# An antibody Fv against a bacterial DUF433 protein

The target is a bacterial DUF433 domain-containing protein, or possibly one domain of it.

Target sequence: MENINLKTLIERITLNADVCHGKPTIRNMRYPVDMILDLLASGMSFDEIKEDYPSIEDADILACLAFASRLTQVKTIQRLVV

Starting antibody: VH: EVQLVESGGGLIQPGGSLRLSCAASGLTKGIPAMSWVRQAPGKGLEWVSVIYKKGNTHYADSVKGRFTISRDNSKNTLYLQMNSLRAEDTAVYYCARGRTLLSSWGQGTLVTVSS VL: DIQMTQSPSSLSASVGDRVTITCQASQDIYNQLNWYQQKPGKAPKLLIYDLDRLSTGVPSRFSGSGSGTDFTFTISSLQPEDIATYYCQQAYLLPATFGQGTRLEIK

The site has two sides. VH faces a helical stretch bearing target Glu48, Glu51 and Asp52, along with nearby Ser42 and Met44. VL covers target loops containing Cys20, His21, Lys23, Arg30 and Tyr31, plus helical Met35. Both chains reach target Tyr53 and Pro54.

Numbering runs sequentially along each chain, without an antibody numbering scheme, and binder residues are labelled VH or VL. Every structure and effect described here comes from computational prediction, assessed at the interface, and none is measured.

## 1. VL R53Q + A91Y

VL Arg53 in CDR-L2 only grazes target Ser55, while VL Ala91 in CDR-L3 makes a backbone hydrogen bond to target Tyr53. The candidate is predicted to bind worse than the starting design, which remains the current lead. No reliable pose emerges. A tyrosine may crowd the close backbone approach, though neither replacement is tested alone.

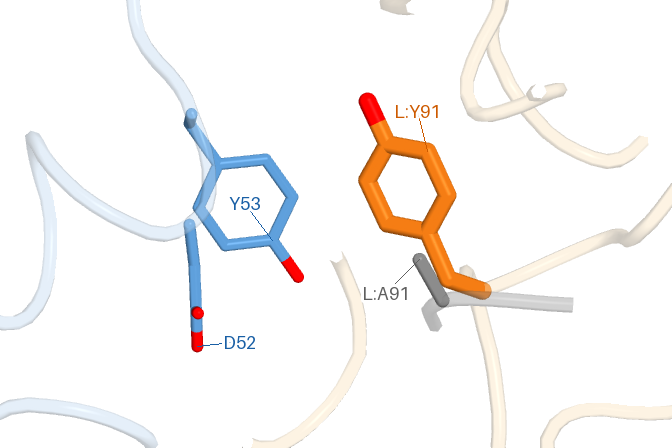
VL A91Y beside target Asp52 and Tyr53, with the old side chain gray, the new one orange and target residues blue. Throughout, dashed lines are the polar contacts of just the one model drawn; the discussion ignores those that don't recur across predictions.

## 2. VL Y30F + D50L

VL Tyr30 in CDR-L1 rests against target Cys20 and Pro32 and hydrogen-bonds to Lys23. VL Asp50 in CDR-L2 hydrogen-bonds to target Tyr31 and Ser55. The pair ranks far lower, and its placement is uncertain. Both replacements remove side-chain oxygens, so lost hydrogen bonding is a plausible cause.

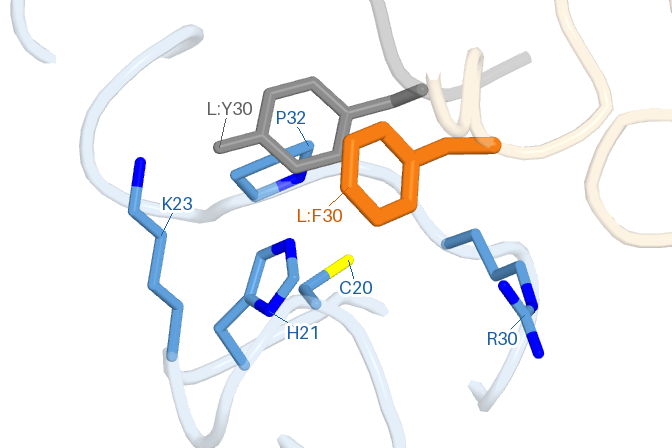
VL Y30F with target Cys20, His21, Lys23, Arg30 and Pro32.

## 3. VH N56D + VL D28S + VL D50F

All three original residues form hydrogen bonds with the target: VH Asn56 in CDR-H2 to the Ser42 backbone, VL Asp28 in CDR-L1 to His21, and VL Asp50 to Tyr31 and Ser55. This candidate is a poorer predicted binder, with no dependable pose. Phenylalanine, like leucine before it, cannot supply the polar contacts of VL Asp50, but the other replacements may share the blame.

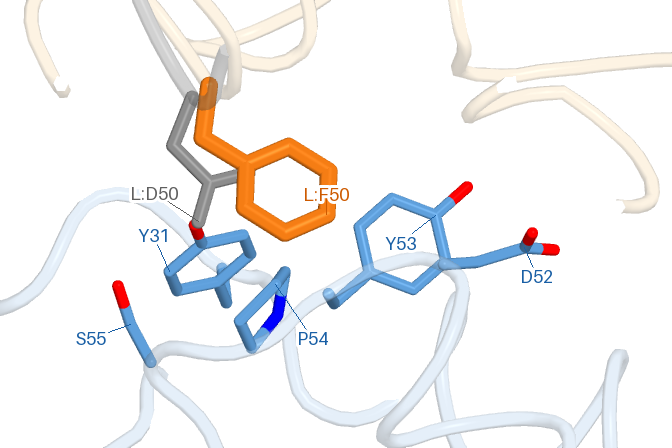
VL D50F, laid onto the earlier design's pose, with target Tyr31, Asp52, Tyr53, Pro54 and Ser55.

## 4. VH Y52F + R99K

VH Tyr52 in CDR-H2 and VH Arg99 in CDR-H3 both lie against target Met44. The arginine also makes a salt bridge and a backbone hydrogen bond with target Asp52, and hydrogen-bonds to Tyr53. The candidate comes out far behind in the prediction and finds no convincing pose. Lysine keeps the charge but lacks the flat guanidinium group that can serve several partners at once. The missing tyrosine hydroxyl could also matter.

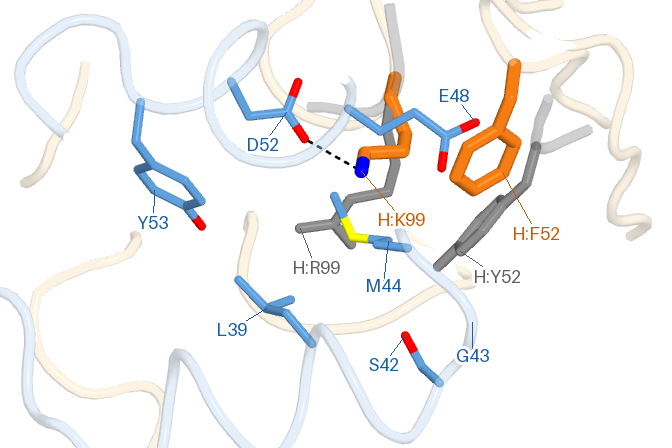
VH R99K and Y52F with target Leu39, Ser42, Gly43, Met44, Glu48, Asp52 and Tyr53.

## 5. VH Y52D + K53I + N56L

In CDR-H2, VH Tyr52 touches target Met44, VH Lys53 meets target Glu48 through packing and a backbone hydrogen bond, and VH Asn56 bonds to the target's Ser42 backbone. Predicted binding is much worse, and the model cannot place the antibody with confidence. Trading a ring for an acid and removing a positive charge probably suits this acidic surface poorly.

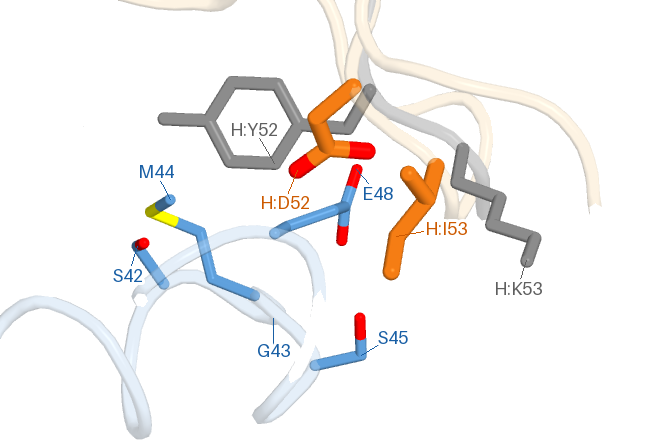
VH K53I and Y52D, laid onto the earlier design's pose, with target Ser42, Gly43, Met44, Ser45 and Glu48.

## 6. VH N56T + VH L101T + VL N31S

VH Asn56 bonds to target Ser42. VH Leu101 in CDR-H3 leans on target Asp52 and Pro54, with a backbone hydrogen bond to the former, and VL Asn31 in CDR-L1 touches target Arg30. The candidate ranks about level with the current lead, which stays.

The pose shifts, and none of the new residues keeps a steady contact. VH Arg99 and Thr100 lose their backbone bonds to target Asp52. Gains elsewhere may compensate, including VH Tyr52 against target Glu48 and a salt bridge from VL Asp52 to target Arg30.

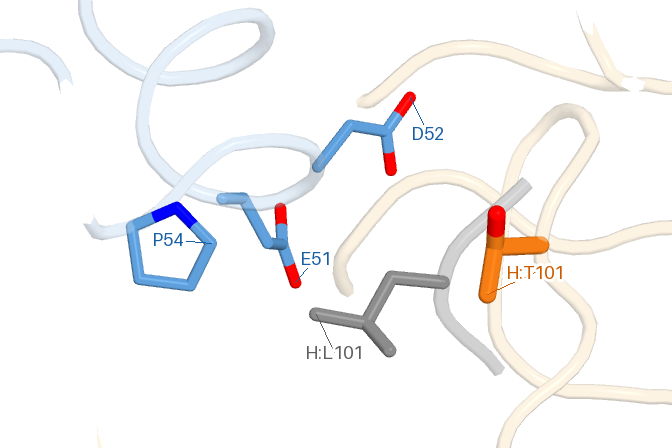
VH L101T with target Glu51, Asp52 and Pro54.

## 7. VH T100N

VH Thr100 in CDR-H3 hydrogen-bonds to target Asp52 through both backbone and side chain. Its replacement is expected to hurt binding, and no trustworthy pose results. Asparagine can also donate hydrogen bonds, but its longer reach may fit this loop's existing arrangement less well.

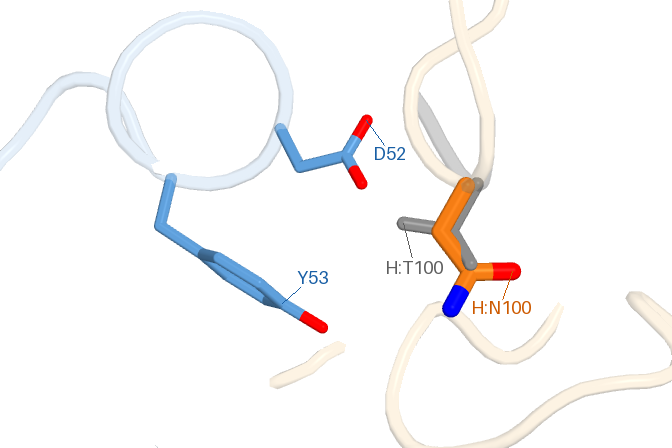
VH T100N with target Asp52 and Tyr53.

## 8. VH G98N + VH T100N + VL Y30R

VH Gly98 in CDR-H3 just brushes target Asp52, which VH Thr100 hydrogen-bonds. VL Tyr30 contacts target Cys20, Lys23 and Pro32. Predicted binding is essentially unchanged, so the current lead stands.

In a shifted pose, VL Arg30 forms salt bridges with target Asp34 and Asp38 and touches Met35, but sits near the like charge of Lys23. VH Asn100 bonds to the backbone of target Asp52, VH Asn98 has no lasting contact, and VH Lys53 loses target Glu48. The new arrangement seems to accommodate VH Asn100, with gains and losses cancelling.

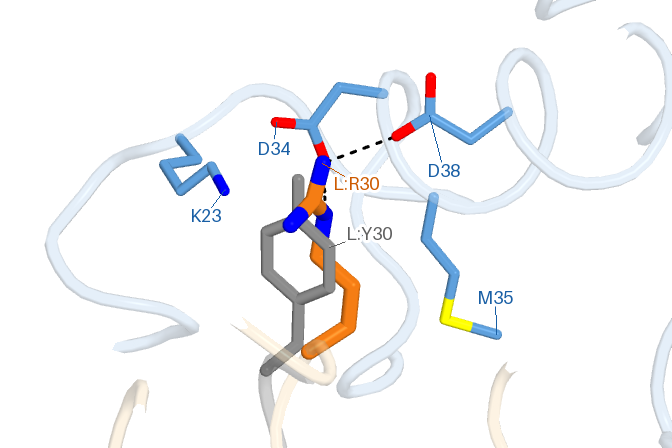
VL Y30R, with the old binder laid onto the new pose, beside target Lys23, Asp34, Met35 and Asp38.

## 9. VL N31G + R53N

VL Asn31 lies against target Arg30, and VL Arg53 scarcely reaches target Ser55. This candidate is predicted to bind better and becomes the current lead.

VL Gly31 and Tyr30 now both make backbone hydrogen bonds to target Arg30, while VL Asn53 has no consistent contact. VH Ala33 gains a backbone bond to target Glu48, and VL Gln32 a hydrogen bond to target Tyr53. The bonds from VL Tyr30 to target Lys23 and VL Asp50 to target Ser55 disappear. Glycine may let CDR-L1 settle closer, though removing the arginine's charge could also contribute.

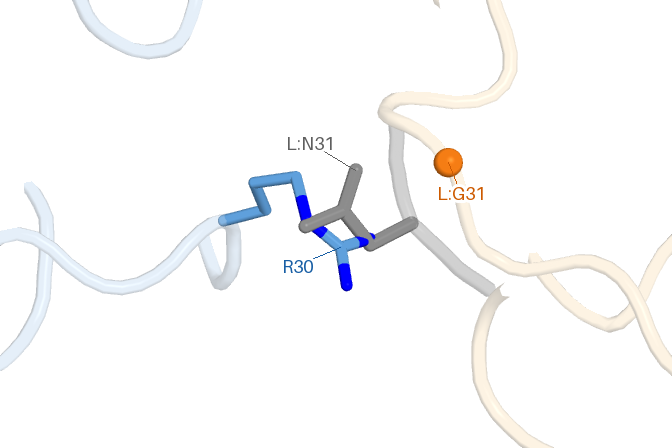
VL N31G beside target Arg30.

## 10. VH A33N

VH Ala33 in CDR-H1 sits against target Glu48 and hydrogen-bonds to it through the backbone. The candidate ranks lower. Asparagine keeps the packing but loses that bond, and the bond from VL Gln32 to target Tyr53 also goes. Although VH Lys54 picks up a backbone bond to target Glu48, the larger side chain at VH position 33 apparently disturbs a close fit.

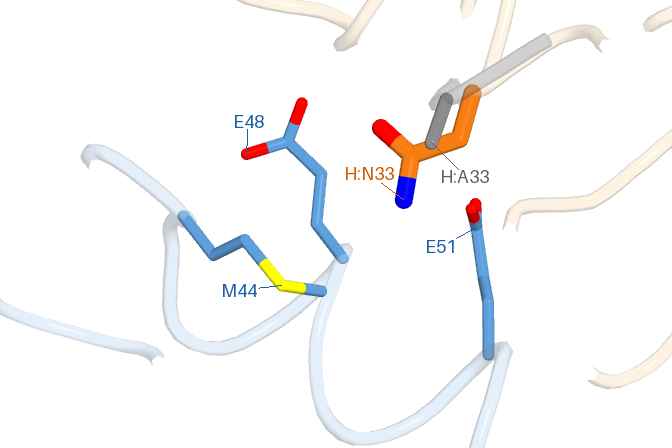
VH A33N with target Met44, Glu48 and Glu51.

## 11. VH Y52N + N56R + R99K

VH Tyr52 now covers target Ser42, Gly43 and Met44, VH Asn56 bonds to the backbone of that serine, and VH Arg99 engages target Met44, Asp52 and Tyr53. The result is a far poorer predicted binder whose pose is unresolved. As in candidate 4, VH Tyr52 and Arg99 change together, suggesting that at least one is important.

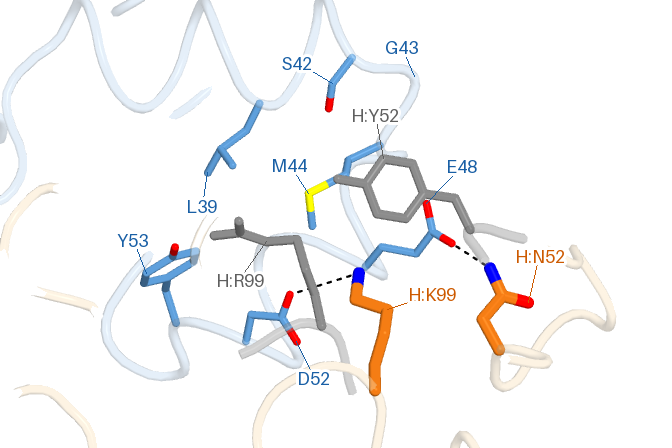
VH R99K and Y52N with target Leu39, Ser42, Gly43, Met44, Glu48, Asp52 and Tyr53.

## 12. VH K53S + K54G + T100A

VH Lys53 makes a backbone hydrogen bond to target Glu48, its CDR-H2 neighbour Lys54 hardly touches target Gly43, and VH Thr100 bonds to target Asp52. The candidate comes out ahead in the prediction and takes over as the current lead.

VH Ser53 holds target Glu48 by both backbone and hydroxyl. VH Gly54 makes no stable contact, and VH Ala100 keeps only the backbone bond to target Asp52. VH Arg99 now reaches target Leu39, and VL Gln32 nestles against target Tyr53. Smaller side chains may allow a snugger fit, although no single replacement can be credited.

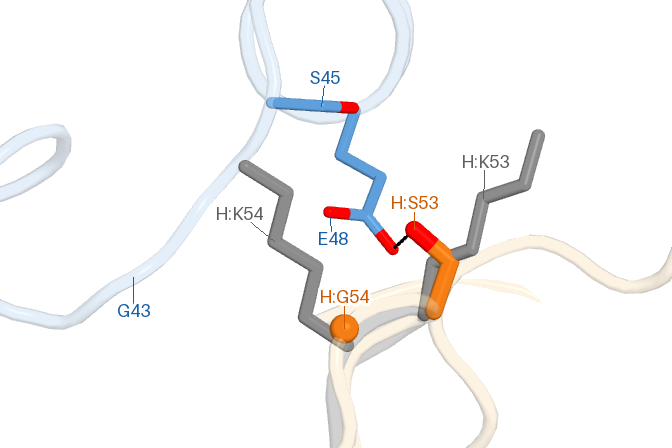
VH K53S and K54G with target Gly43, Ser45 and Glu48.

## 13. VH P32L

VH Pro32 in CDR-H1 makes only glancing contact with target Glu48 and Glu51. The replacement is expected to help binding and is carried into the current lead. Leucine packs against target Asp47, Glu48 and Glu51. Acidic side chains have nonpolar stems, and the longer leucine probably covers surface that proline leaves exposed.

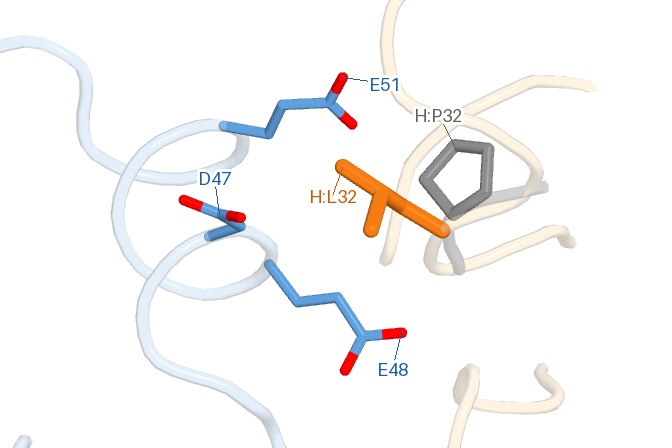
VH P32L with target Asp47, Glu48 and Glu51.

## 14. VH S53T + VH A100V + VL Y92N

VH Ser53 and Ala100 hydrogen-bond to target Glu48 and Asp52 respectively, while VL Tyr92 in CDR-L3 rests on target Met35. Together the replacements are predicted to bind worse.

VH Thr53 and Val100 keep their backbone bonds and add packing, but the hydroxyl bond to target Glu48 is gone. VL Asn92 only skims target Met35 and Tyr53, and VH Arg99 loses target Leu39 and its backbone bond to Asp52. Crowding by the branched side chains, loss of the ring, or both may be responsible.

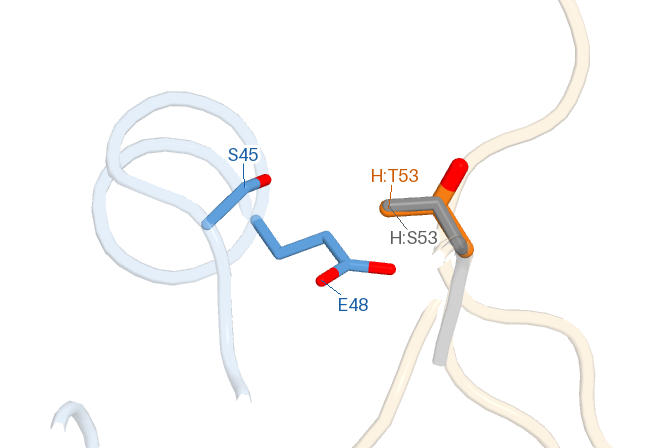
VH S53T with target Ser45 and Glu48.

## 15. VH L101F

VH Leu101 lies against target Asp52 and Pro54 and makes a backbone hydrogen bond to the aspartate. The candidate falls behind the current lead in the prediction. Phenylalanine retains these contacts, so they do not explain the decline. VH Asn56 loses its bond to target Ser42, perhaps because the ring nudges the interface.

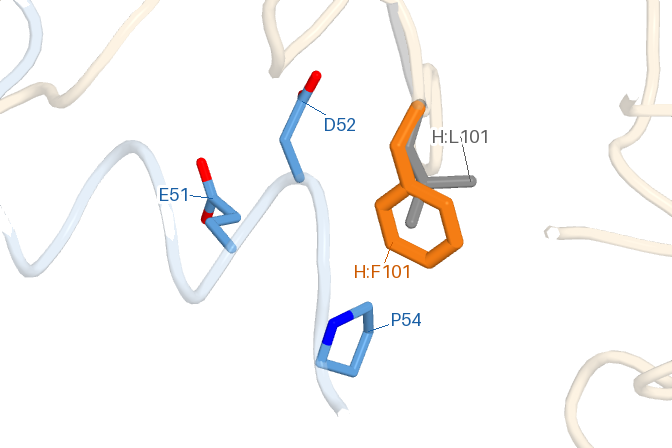
VH L101F with target Glu51, Asp52 and Pro54.

## What the target wants from a binder

The best design is candidate 13, which combines VH P32L + K53S + K54G + T100A with VL N31G + R53N. It ranks far higher than the start, and its predicted interface is moderately confident.

Final antibody: VH: EVQLVESGGGLIQPGGSLRLSCAASGLTKGILAMSWVRQAPGKGLEWVSVIYSGGNTHYADSVKGRFTISRDNSKNTLYLQMNSLRAEDTAVYYCARGRALLSSWGQGTLVTVSS VL: DIQMTQSPSSLSASVGDRVTITCQASQDIYGQLNWYQQKPGKAPKLLIYDLDNLSTGVPSRFSGSGSGTDFTFTISSLQPEDIATYYCQQAYLLPATFGQGTRLEIK

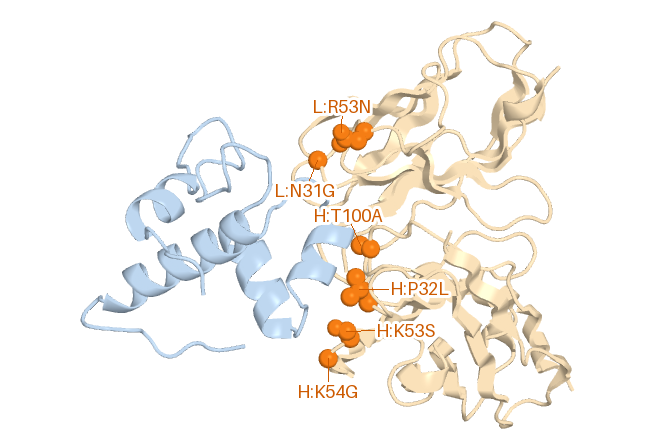
The whole final complex, with the target pale blue, the binder pale orange and side chains that differ from the start as orange spheres.

On the acidic side, the predictions favor arginines at VH 97 and 99, paired with target Glu51 and Asp52. Close backbone contacts surround them, with small residues at VH 33 and 53 meeting target Glu48 and alanine at VH 100 meeting target Asp52. Leucine suits VH 32, over the acidic helix, and VH 101, against target Pro54.

On the VL side, the favored design has glycine at 31 and aspartate at 50, which together engage target Arg30 and Tyr31. It retains small VL Ala91 beside target Tyr53, and the rings of VL Tyr92 and VH Tyr52 on target Met35 and Met44. These preferences are less certain, since they come from combined replacements.

The predictions argue against VH A33N, L101F and T100N as single replacements. They also disfavor combinations that put a hydrophobic residue at VL 50 or replace VH Tyr52 and Arg99 together.